Side-chain swaps in a nanobody against an Anthophila FABP-like protein

The target is a FABP-like protein from Anthophila: MVQFEGKFQFVSQNNFEEFAKVLGDQNLVNTVLQPRPSFELSKNGDEWTFTSSSGDNTYTKTFKMNVPFEETLPSLPDRKFQTVTSIEGNTFKTETQVNDSLKVTRLYEFSDNELLVHISTNKSDVKATRVYKRV

The starting nanobody, numbered sequentially along its chain, is: DVQLQESGGGLVQAGGSLRLSCAASGSISSFNSMGWWRQAPGKEREFVARIISGDYPSLADSVKGRFTISIDSAENTLALQMNRLKPEDTAVYYCFALKNRYYWGQGTQVTVSS

Backbone model:
């Protein structure tokens, strides 16, 4: 099986400007267009920790597979989103309820040297992808 | 449901080439990615190569420079060109497509004799 834990550095992204048009929320659009430059994913028991850094700022969140939690975004600390993550093969699937009608899905495609994050919504067939390399 | 069918496997001597194909039921443009994993006897399945719609290929270090992955949109197929094959490349090669989940083909045997 592929290793899920590791440190990841942003490489590129594709189609995020088209994807952002679907969101309809200007603050969320601004957040989505700015990728995190790096992050670390680690596990202790059944608890996963996501840690991202931008300059001197560090953001940490903790979750368990298949357990809903309130996710925050560093640039939108006052907004909370119901989020759940599951494992399917070599993929994390994260579903976030943005509002009553809008759900965002992030598919984390793990391989030996890369992590691809495919992002989609229930409102459109538009997809976007962020590419990270394992460091 | 996505159905995938591999073809092009076989026996080849070291240094030789093979081209694998994977036919998909449904438009390849609807997938987040397609690619290949392989499994040698007694080993875990390992990543070989992937390509996302929009022409971003990625290959495992062990095959870089020797393998090329591509999509033929007109034929709705994925291809893996394997050059300078080594005995260590001997495995069953599985095509995958990632849409809302992984879909897998049944695999095609590649055997590289020394």
């Amino acid at each position: 099986m592929v290793q899920f834990e590791g440190k990841f550095q942003f490489v590129s992204q594709n189609n995020f400007e088209e994807f952002a048009k679907v969101l309809g929320d200007q603050n969320l659009v601004n957040t989505v267009l700015q990728p995190r430059p790096s992050f670390e994913l680690s596990k202790n028991g059944d608890e996963w920790t996501f840690t991202s850094s931008s300059g001197d700022n560090t953001y940490t969140k903790t979750f368990k597979m298949n357990v809903p939690f309130e996710e925050t975004l560093p640039s939108l600390p006052d907004r909370k989103f119901q989020t759940v993550t599951s494992i399917e093969g070599n993929t994390f699937k994260t579903e976030t309820q943005v509002n009553d009608s809008l759900k965002v899905t992030r598919l984390y495609e793990f391989s030996d040297n890369e992590l691809l994050v495919h992002i989609s919504t229930n409102k459109s067939d538009v997809k976007a992808t962020r590419v990270y390399k394992r460091v | 449901d996505v159905q995938l069918q591999e073809s092009g496997g076989g026996l080849v001597q070291a240094g030789g080439s093979l081209r694998l194909s994977c036919a998909a039921s449904g438009s390849i443009s609807s997938f987040n990615s397609m690619g290949w994993w392989r499994q040698a006897p007694g080993k875990e399945r390992e990543f070989v190569a992937r390509i996302i719609s929009g022409d971003y290929p990625s290959l495992a270090d062990s095959v870089k420079g020797r393998f090329t992955i591509s999509i033929d949109s007109a034929e709705n197929t994925l291809a893996l060109q394997m050059n300078r094959l080594k005995p260590e490349d001997t495995a069953v090669y599985y095509c995958f497509a990632l849409k809302n989940r992984y879909y897998w083909g049944q695999g095609t045997q590649v055997t590289v004799s020394s």

All structures and effects here are computed, not measured by experiment.

Would the binder swaps R50→K and Y56→K, both in CDR2, strengthen the predicted grip on the target?

Result: No, the predicted grip is far weaker than that of the reference, meaning the best design so far. R50 forms salt bridges with target E109 and E114, while Y56 hydrogen-bonds to E114 and rests on V131. The candidate cannot be placed reliably on the target, so neither swap can be singled out.

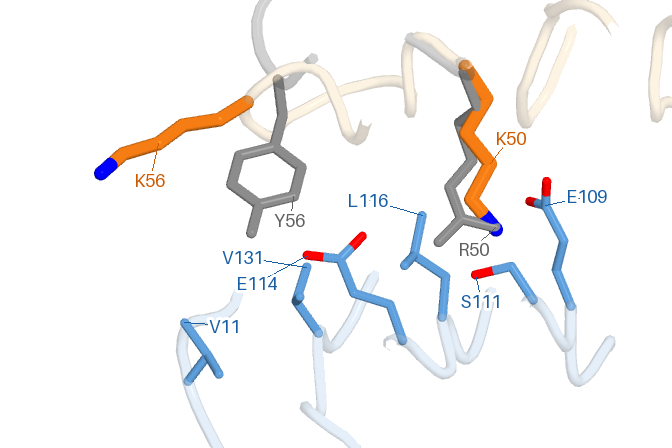
R50→K and Y56→K overlaid on the earlier pose near target E109, E114 and V131, with old side chains gray, new ones orange and target residues blue. Each close-up shows one of several predicted models, with close polar atoms joined by dashes; only those that persist from model to model count as bonds in the text.

If N32→D and S33→Q in CDR1 and Y102→T in CDR3 were adopted, would they be worth keeping?

Result: No, predicted binding declines sharply. In the reference, N32 lies against target H118 and K127, S33 hydrogen-bonds to E109, and Y102 touches N90. No dependable binding pose emerges, leaving the cause unresolved.

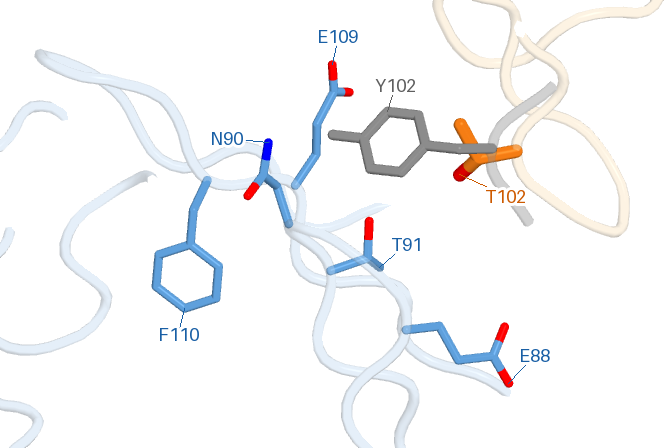
Y102→T overlaid on the earlier pose near target N90, T91 and E109.

Is the candidate with I52→V in CDR2 and K99→L in CDR3 an improvement over the reference?

Result: Yes, it is a predicted improvement and becomes the reference. The smaller valine trades contacts with target L116 and T129 for H118, and the backbone of binder S30 gains a hydrogen bond to target K127. Position 99 only grazes L107 either way. The binder may settle more comfortably, though the credit is shared.

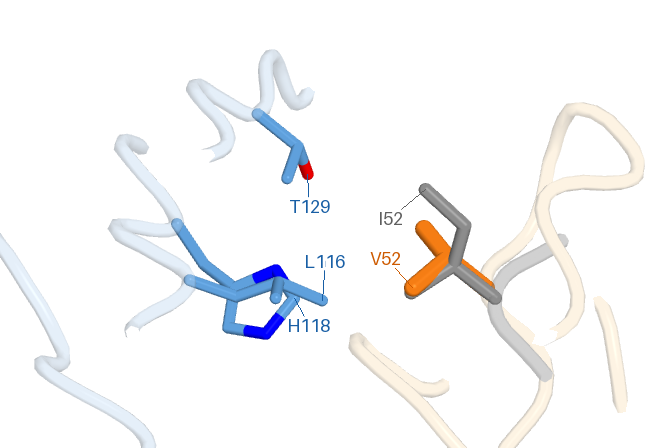
I52→V beside target L116, H118 and T129.

Does the candidate with F96→N in CDR3 retain less affinity than the reference?

Result: Yes, it is predicted to retain less. F96 only brushes target E109, and asparagine makes no lasting contact. Binder Y102 gains a hydrogen bond to E109, but framework F47 leaves target S111. The phenylalanine may support neighbouring binder side chains.

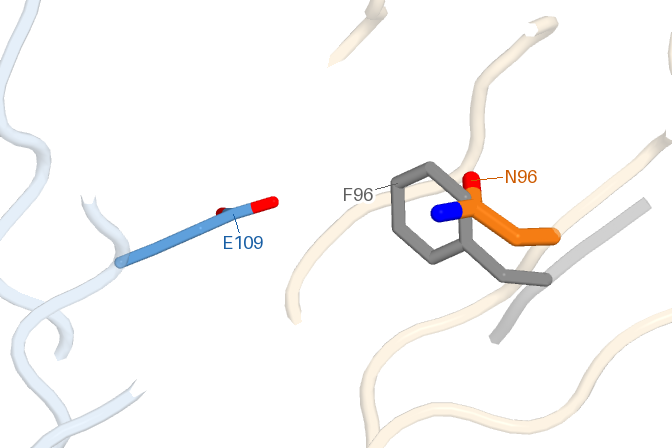
F96→N near target E109.

Does R50→L reduce how well the binder holds onto the target?

Result: Yes, the modelled hold is greatly reduced, with no trustworthy pose. Leucine could offer a greasy surface to target L116, but cannot replace arginine's salt bridges to E109 and E114. This acidic patch appears to need a positive partner.

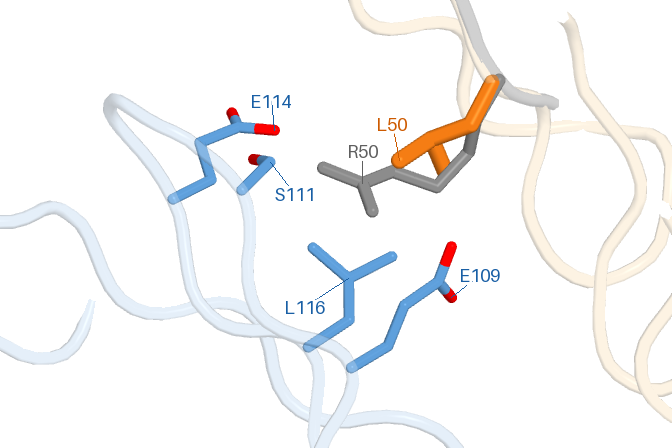
R50→L overlaid on the earlier pose near target E109, E114 and L116.

Would G54→Y in CDR2 disrupt binding?

Result: No, it enhances predicted binding and is carried forward. Glycine makes no steady contact, whereas tyrosine reaches target N14 and T129. The added surface seems to outweigh the loss of binder V52's contact with target H118.

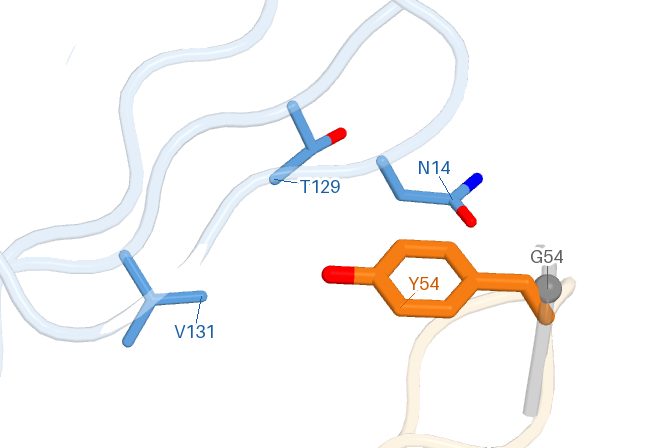
G54→Y beside target N14, T129 and V131.

Would N100→D and Y102→K in CDR3 strengthen the grip?

Result: No, predicted binding stays roughly where it is, and the reference stands. D100 gains a backbone hydrogen bond to target K93, which N100 only skims. However, K102 gives up tyrosine's packing on N90 and T91, and binder L98 also leaves T91. Gain and loss may cancel.

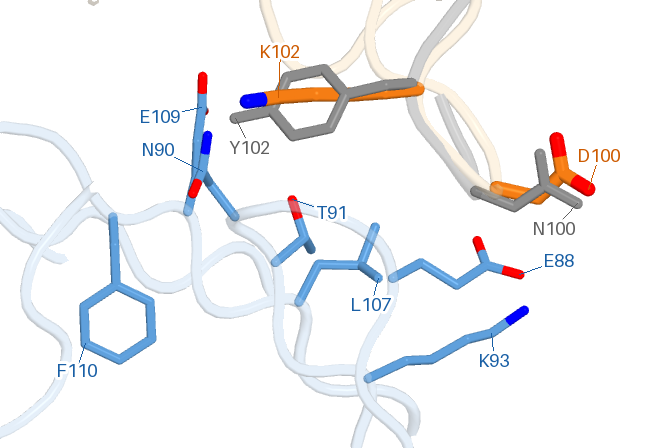
N100→D and Y102→K near target N90, T91 and K93.

If Y56→L were adopted, would it be worth keeping?

Result: No, computed binding declines. Leucine has no hydroxyl to bond with target E114 and only grazes V131. Binder Y54 also loses its packing on target N14 and T129, suggesting that Y56 helps position it.

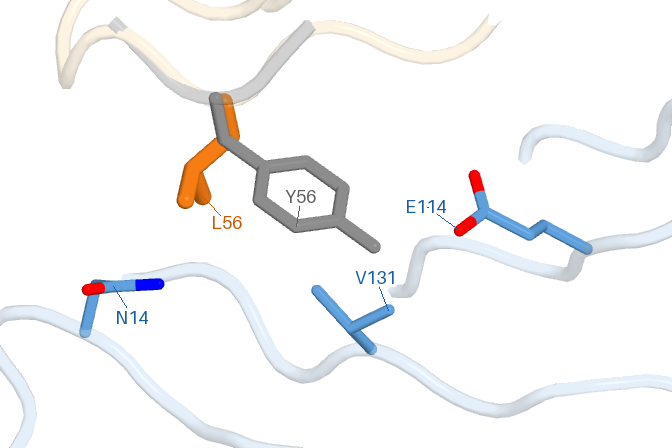
Y56→L near target N14, E114 and V131.

Is the F96→H candidate an improvement over the reference?

Result: No, it is a large predicted step backward. Histidine brushes target E109 just as phenylalanine does, but binder W37, F47 and L98 lose contact with target V2, S111 and T91, respectively. As with asparagine, a more polar residue here seems to unsettle the surrounding binder surface.

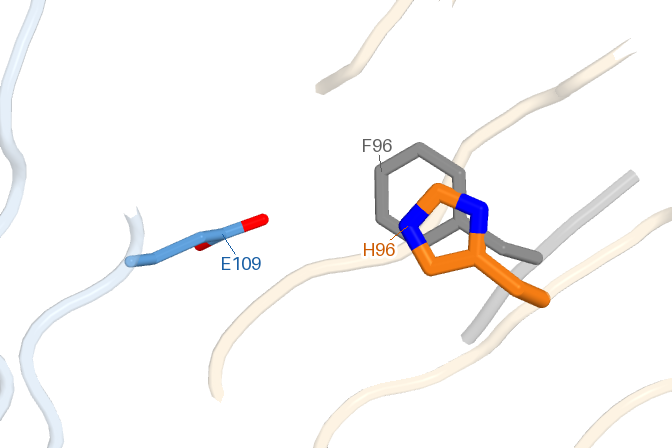
F96→H near target E109.

Does the candidate with L98→I in CDR3 retain less affinity?

Result: Yes, its expected affinity is lower. Leucine spans target T91, L107 and E109, while isoleucine keeps only E109. Branching closer to the backbone probably fits these strands less well.

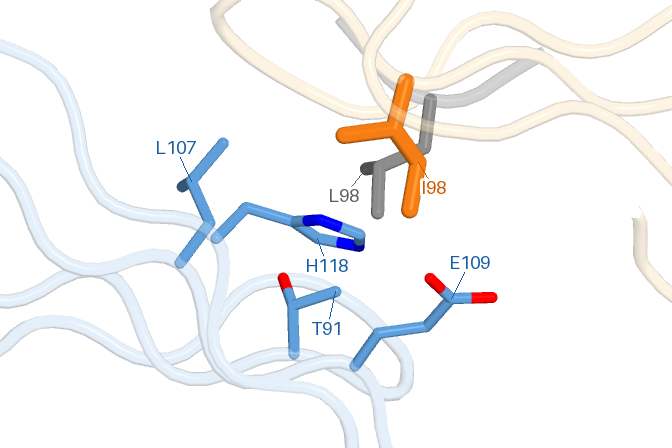
L98→I beside target T91, L107 and E109.

Does P57→T in CDR2, together with N100→D and Y102→K, loosen the binder's hold?

Result: No, the predicted hold becomes firmer, and all three swaps enter the reference. The CDR3 pair again gains the backbone bond to target K93 and sheds packing on N90 and T91. That pair alone is about neutral, which points to P57→T. Neither residue at 57 steadily touches the target, so contacts do not explain the gain; replacing proline may relax the loop.

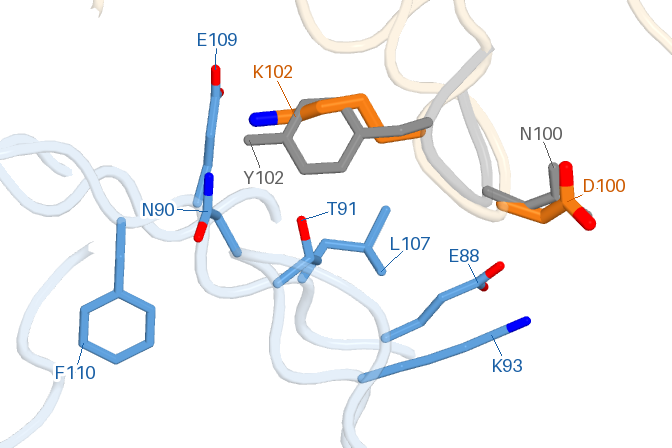
N100→D and Y102→K near target N90, T91 and K93.

Would F31→M in CDR1 and Y56→F disrupt binding?

Result: Yes, modelled binding suffers. Position 31 barely reaches target K127 with either residue. F56 keeps V131 and adds L116, but loses the hydrogen bond to E114. The missing hydroxyl is a plausible cause, although the swaps are not separated.

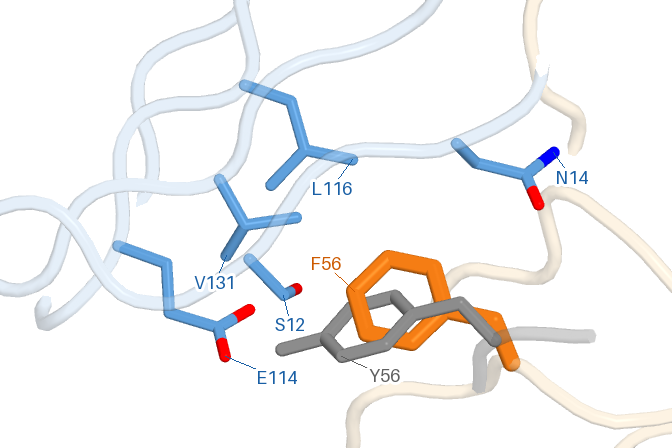
Y56→F beside target E114, L116 and V131.

Would S33→L and L98→V strengthen the grip?

Result: No, the predicted grip weakens greatly, and no convincing pose is found. Leucine cannot supply S33's hydrogen bond to target E109, and valine has less reach than L98 toward L107 and E109. Either could contribute.

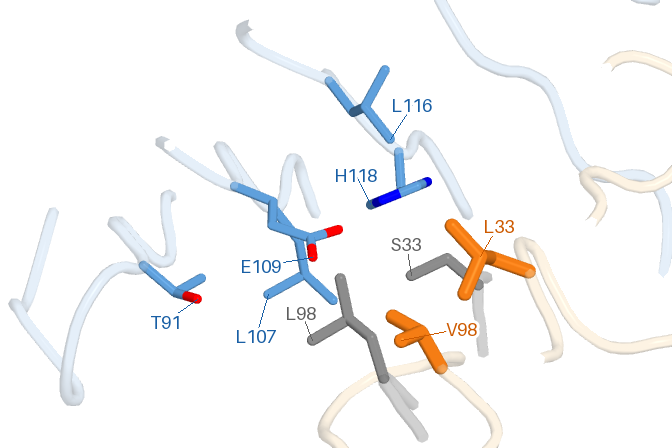
S33→L and L98→V near target L107, E109 and H118.

If F31→Y and the CDR2 swap S58→K were adopted, would they be worth keeping?

Result: No, predicted binding falls steeply. Y31 remains marginal to target K127. K58 lies against E114 without serine's hydrogen bond, while binder R50 loses its salt bridge to target E109 and F47 leaves S111. Despite its complementary charge, lysine may crowd this patch.

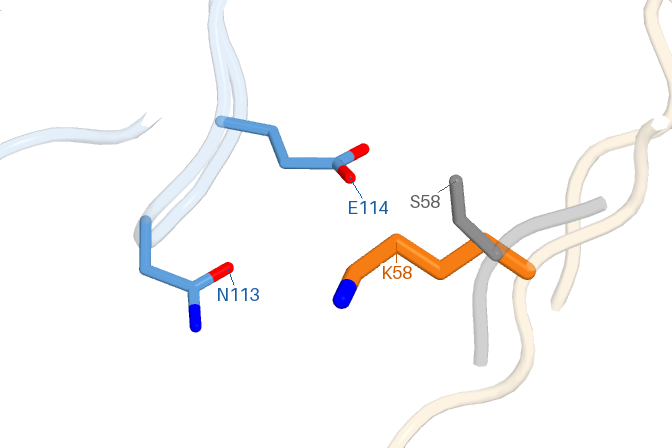
S58→K beside target N113 and E114.

Is the candidate with R50→K and D55→H, both in CDR2, an improvement?

Result: No, it is predicted to be far worse. K50 keeps the salt bridges to target E109 and E114, and H55 newly touches N14. Yet framework W37, E44 and F47 lose their contacts with target V2, M1 and S111. Preserving the bridges is not sufficient here, though either swap might shift the binder.

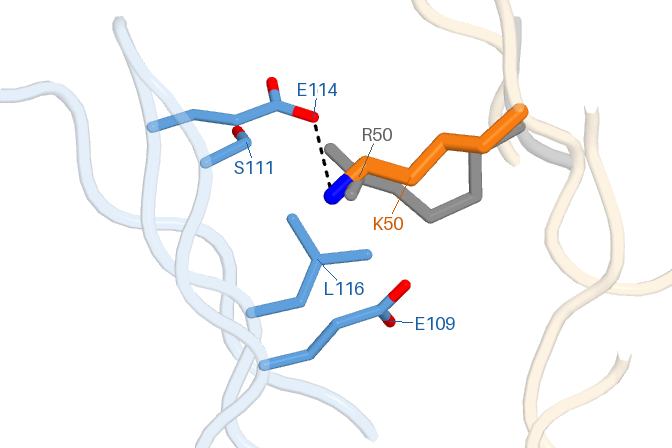
R50→K beside target E109, E114 and L116.

Does the candidate with L99→G and D100→T in CDR3 retain less affinity?

Result: Yes, it retains less in the model. Position 99 still grazes target L107 and the backbone bond from 100 to K93 survives, so contacts offer no explanation. Glycine may loosen the loop, or the negative charge near K93 may be missed.

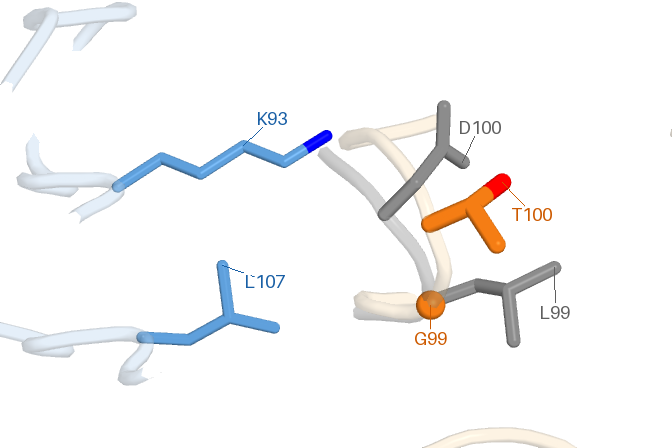
L99→G and D100→T near target K93 and L107.

Does Y56→R reduce the binder's hold?

Result: Yes, the predicted hold is reduced. Arginine forms a salt bridge with target E114 and still touches V131, and binder K102 gains a hydrogen bond to target N90. These apparently do not make up for tyrosine's rigid, hydroxyl-tipped ring, which both bonds to and packs against E114.

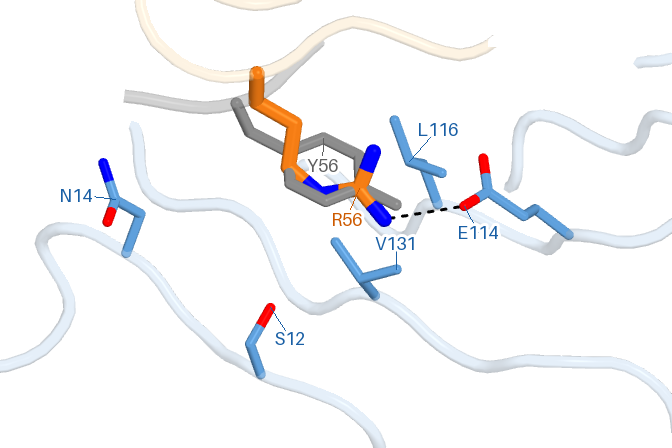
Y56→R beside target E114 and V131.

Would S29→T in CDR1 and K102→E disrupt binding?

Result: No, they enhance predicted binding and are kept. T29 loses serine's backbone bond to target K127. But where K102 hardly makes contact, E102 nestles against target E88, G89 and T91, hydrogen-bonding to T91's side chain and the backbone of N90 and T91, and through its own backbone to E88. Binder W37 and R50 also gain contacts with target S111. A carboxylate suits a turn offering hydrogen-bond donors, making E102 the likelier contributor, though it is not tested alone.

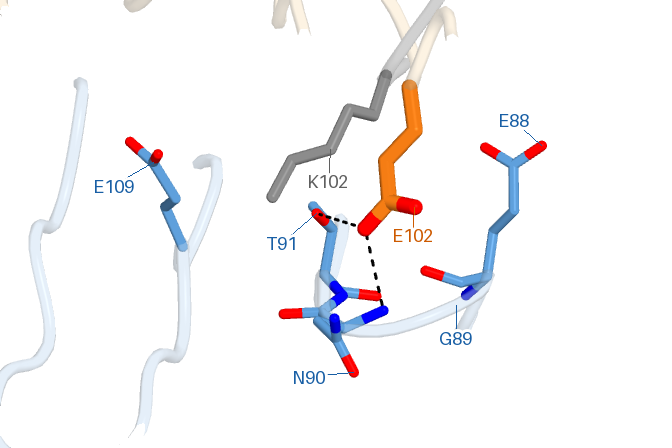
K102→E beside target E88, G89, N90 and T91.

This last candidate is the best overall and is predicted to bind far better than the start. It carries S29→T, I52→V, G54→Y, P57→T, K99→L, N100→D and Y102→E: DVQLQESGGGLVQAGGSLRLSCAASGSITSFNSMGWWRQAPGKEREFVARIVSYDYTSLADSVKGRFTISIDSAENTLALQMNRLKPEDTAVYYCFALLDREYWGQGTQVTVSS

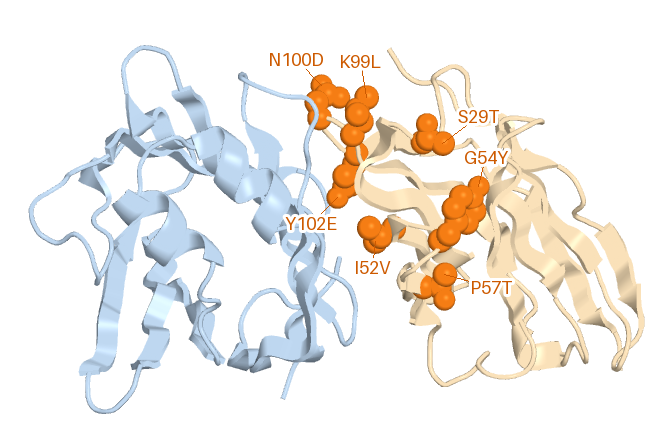
The final complex, with the target pale blue, the binder pale orange and side chains differing from the start as orange spheres.

The predictions favor a binder that meets target E109 and E114 with arginine at 50, flanked by small hydrogen-bonding serines at 33 and 58 and tyrosine at 56. Leucine at 98 covers target L107 and E109, while framework W37, E44 and F47 hold the target's N-terminus and S111. In CDR3, they favor D100 beside target K93, R101 pairing with E88, and glutamate at 102 against the N90–T91 turn. Tyrosine at 54 and threonine at 57 also help, although neither makes a steady contact in the final model.

The predictions argue against losing the charge at 50, replacing Y56, putting polar residues at 96 or using β-branched ones at 98. Bulkier residues at 33 and 58 also look risky, though they appear only in combination. Extra positive charge near the target's glutamates is no guarantee of a predicted gain; side-chain shape and hydrogen-bond geometry appear to matter too.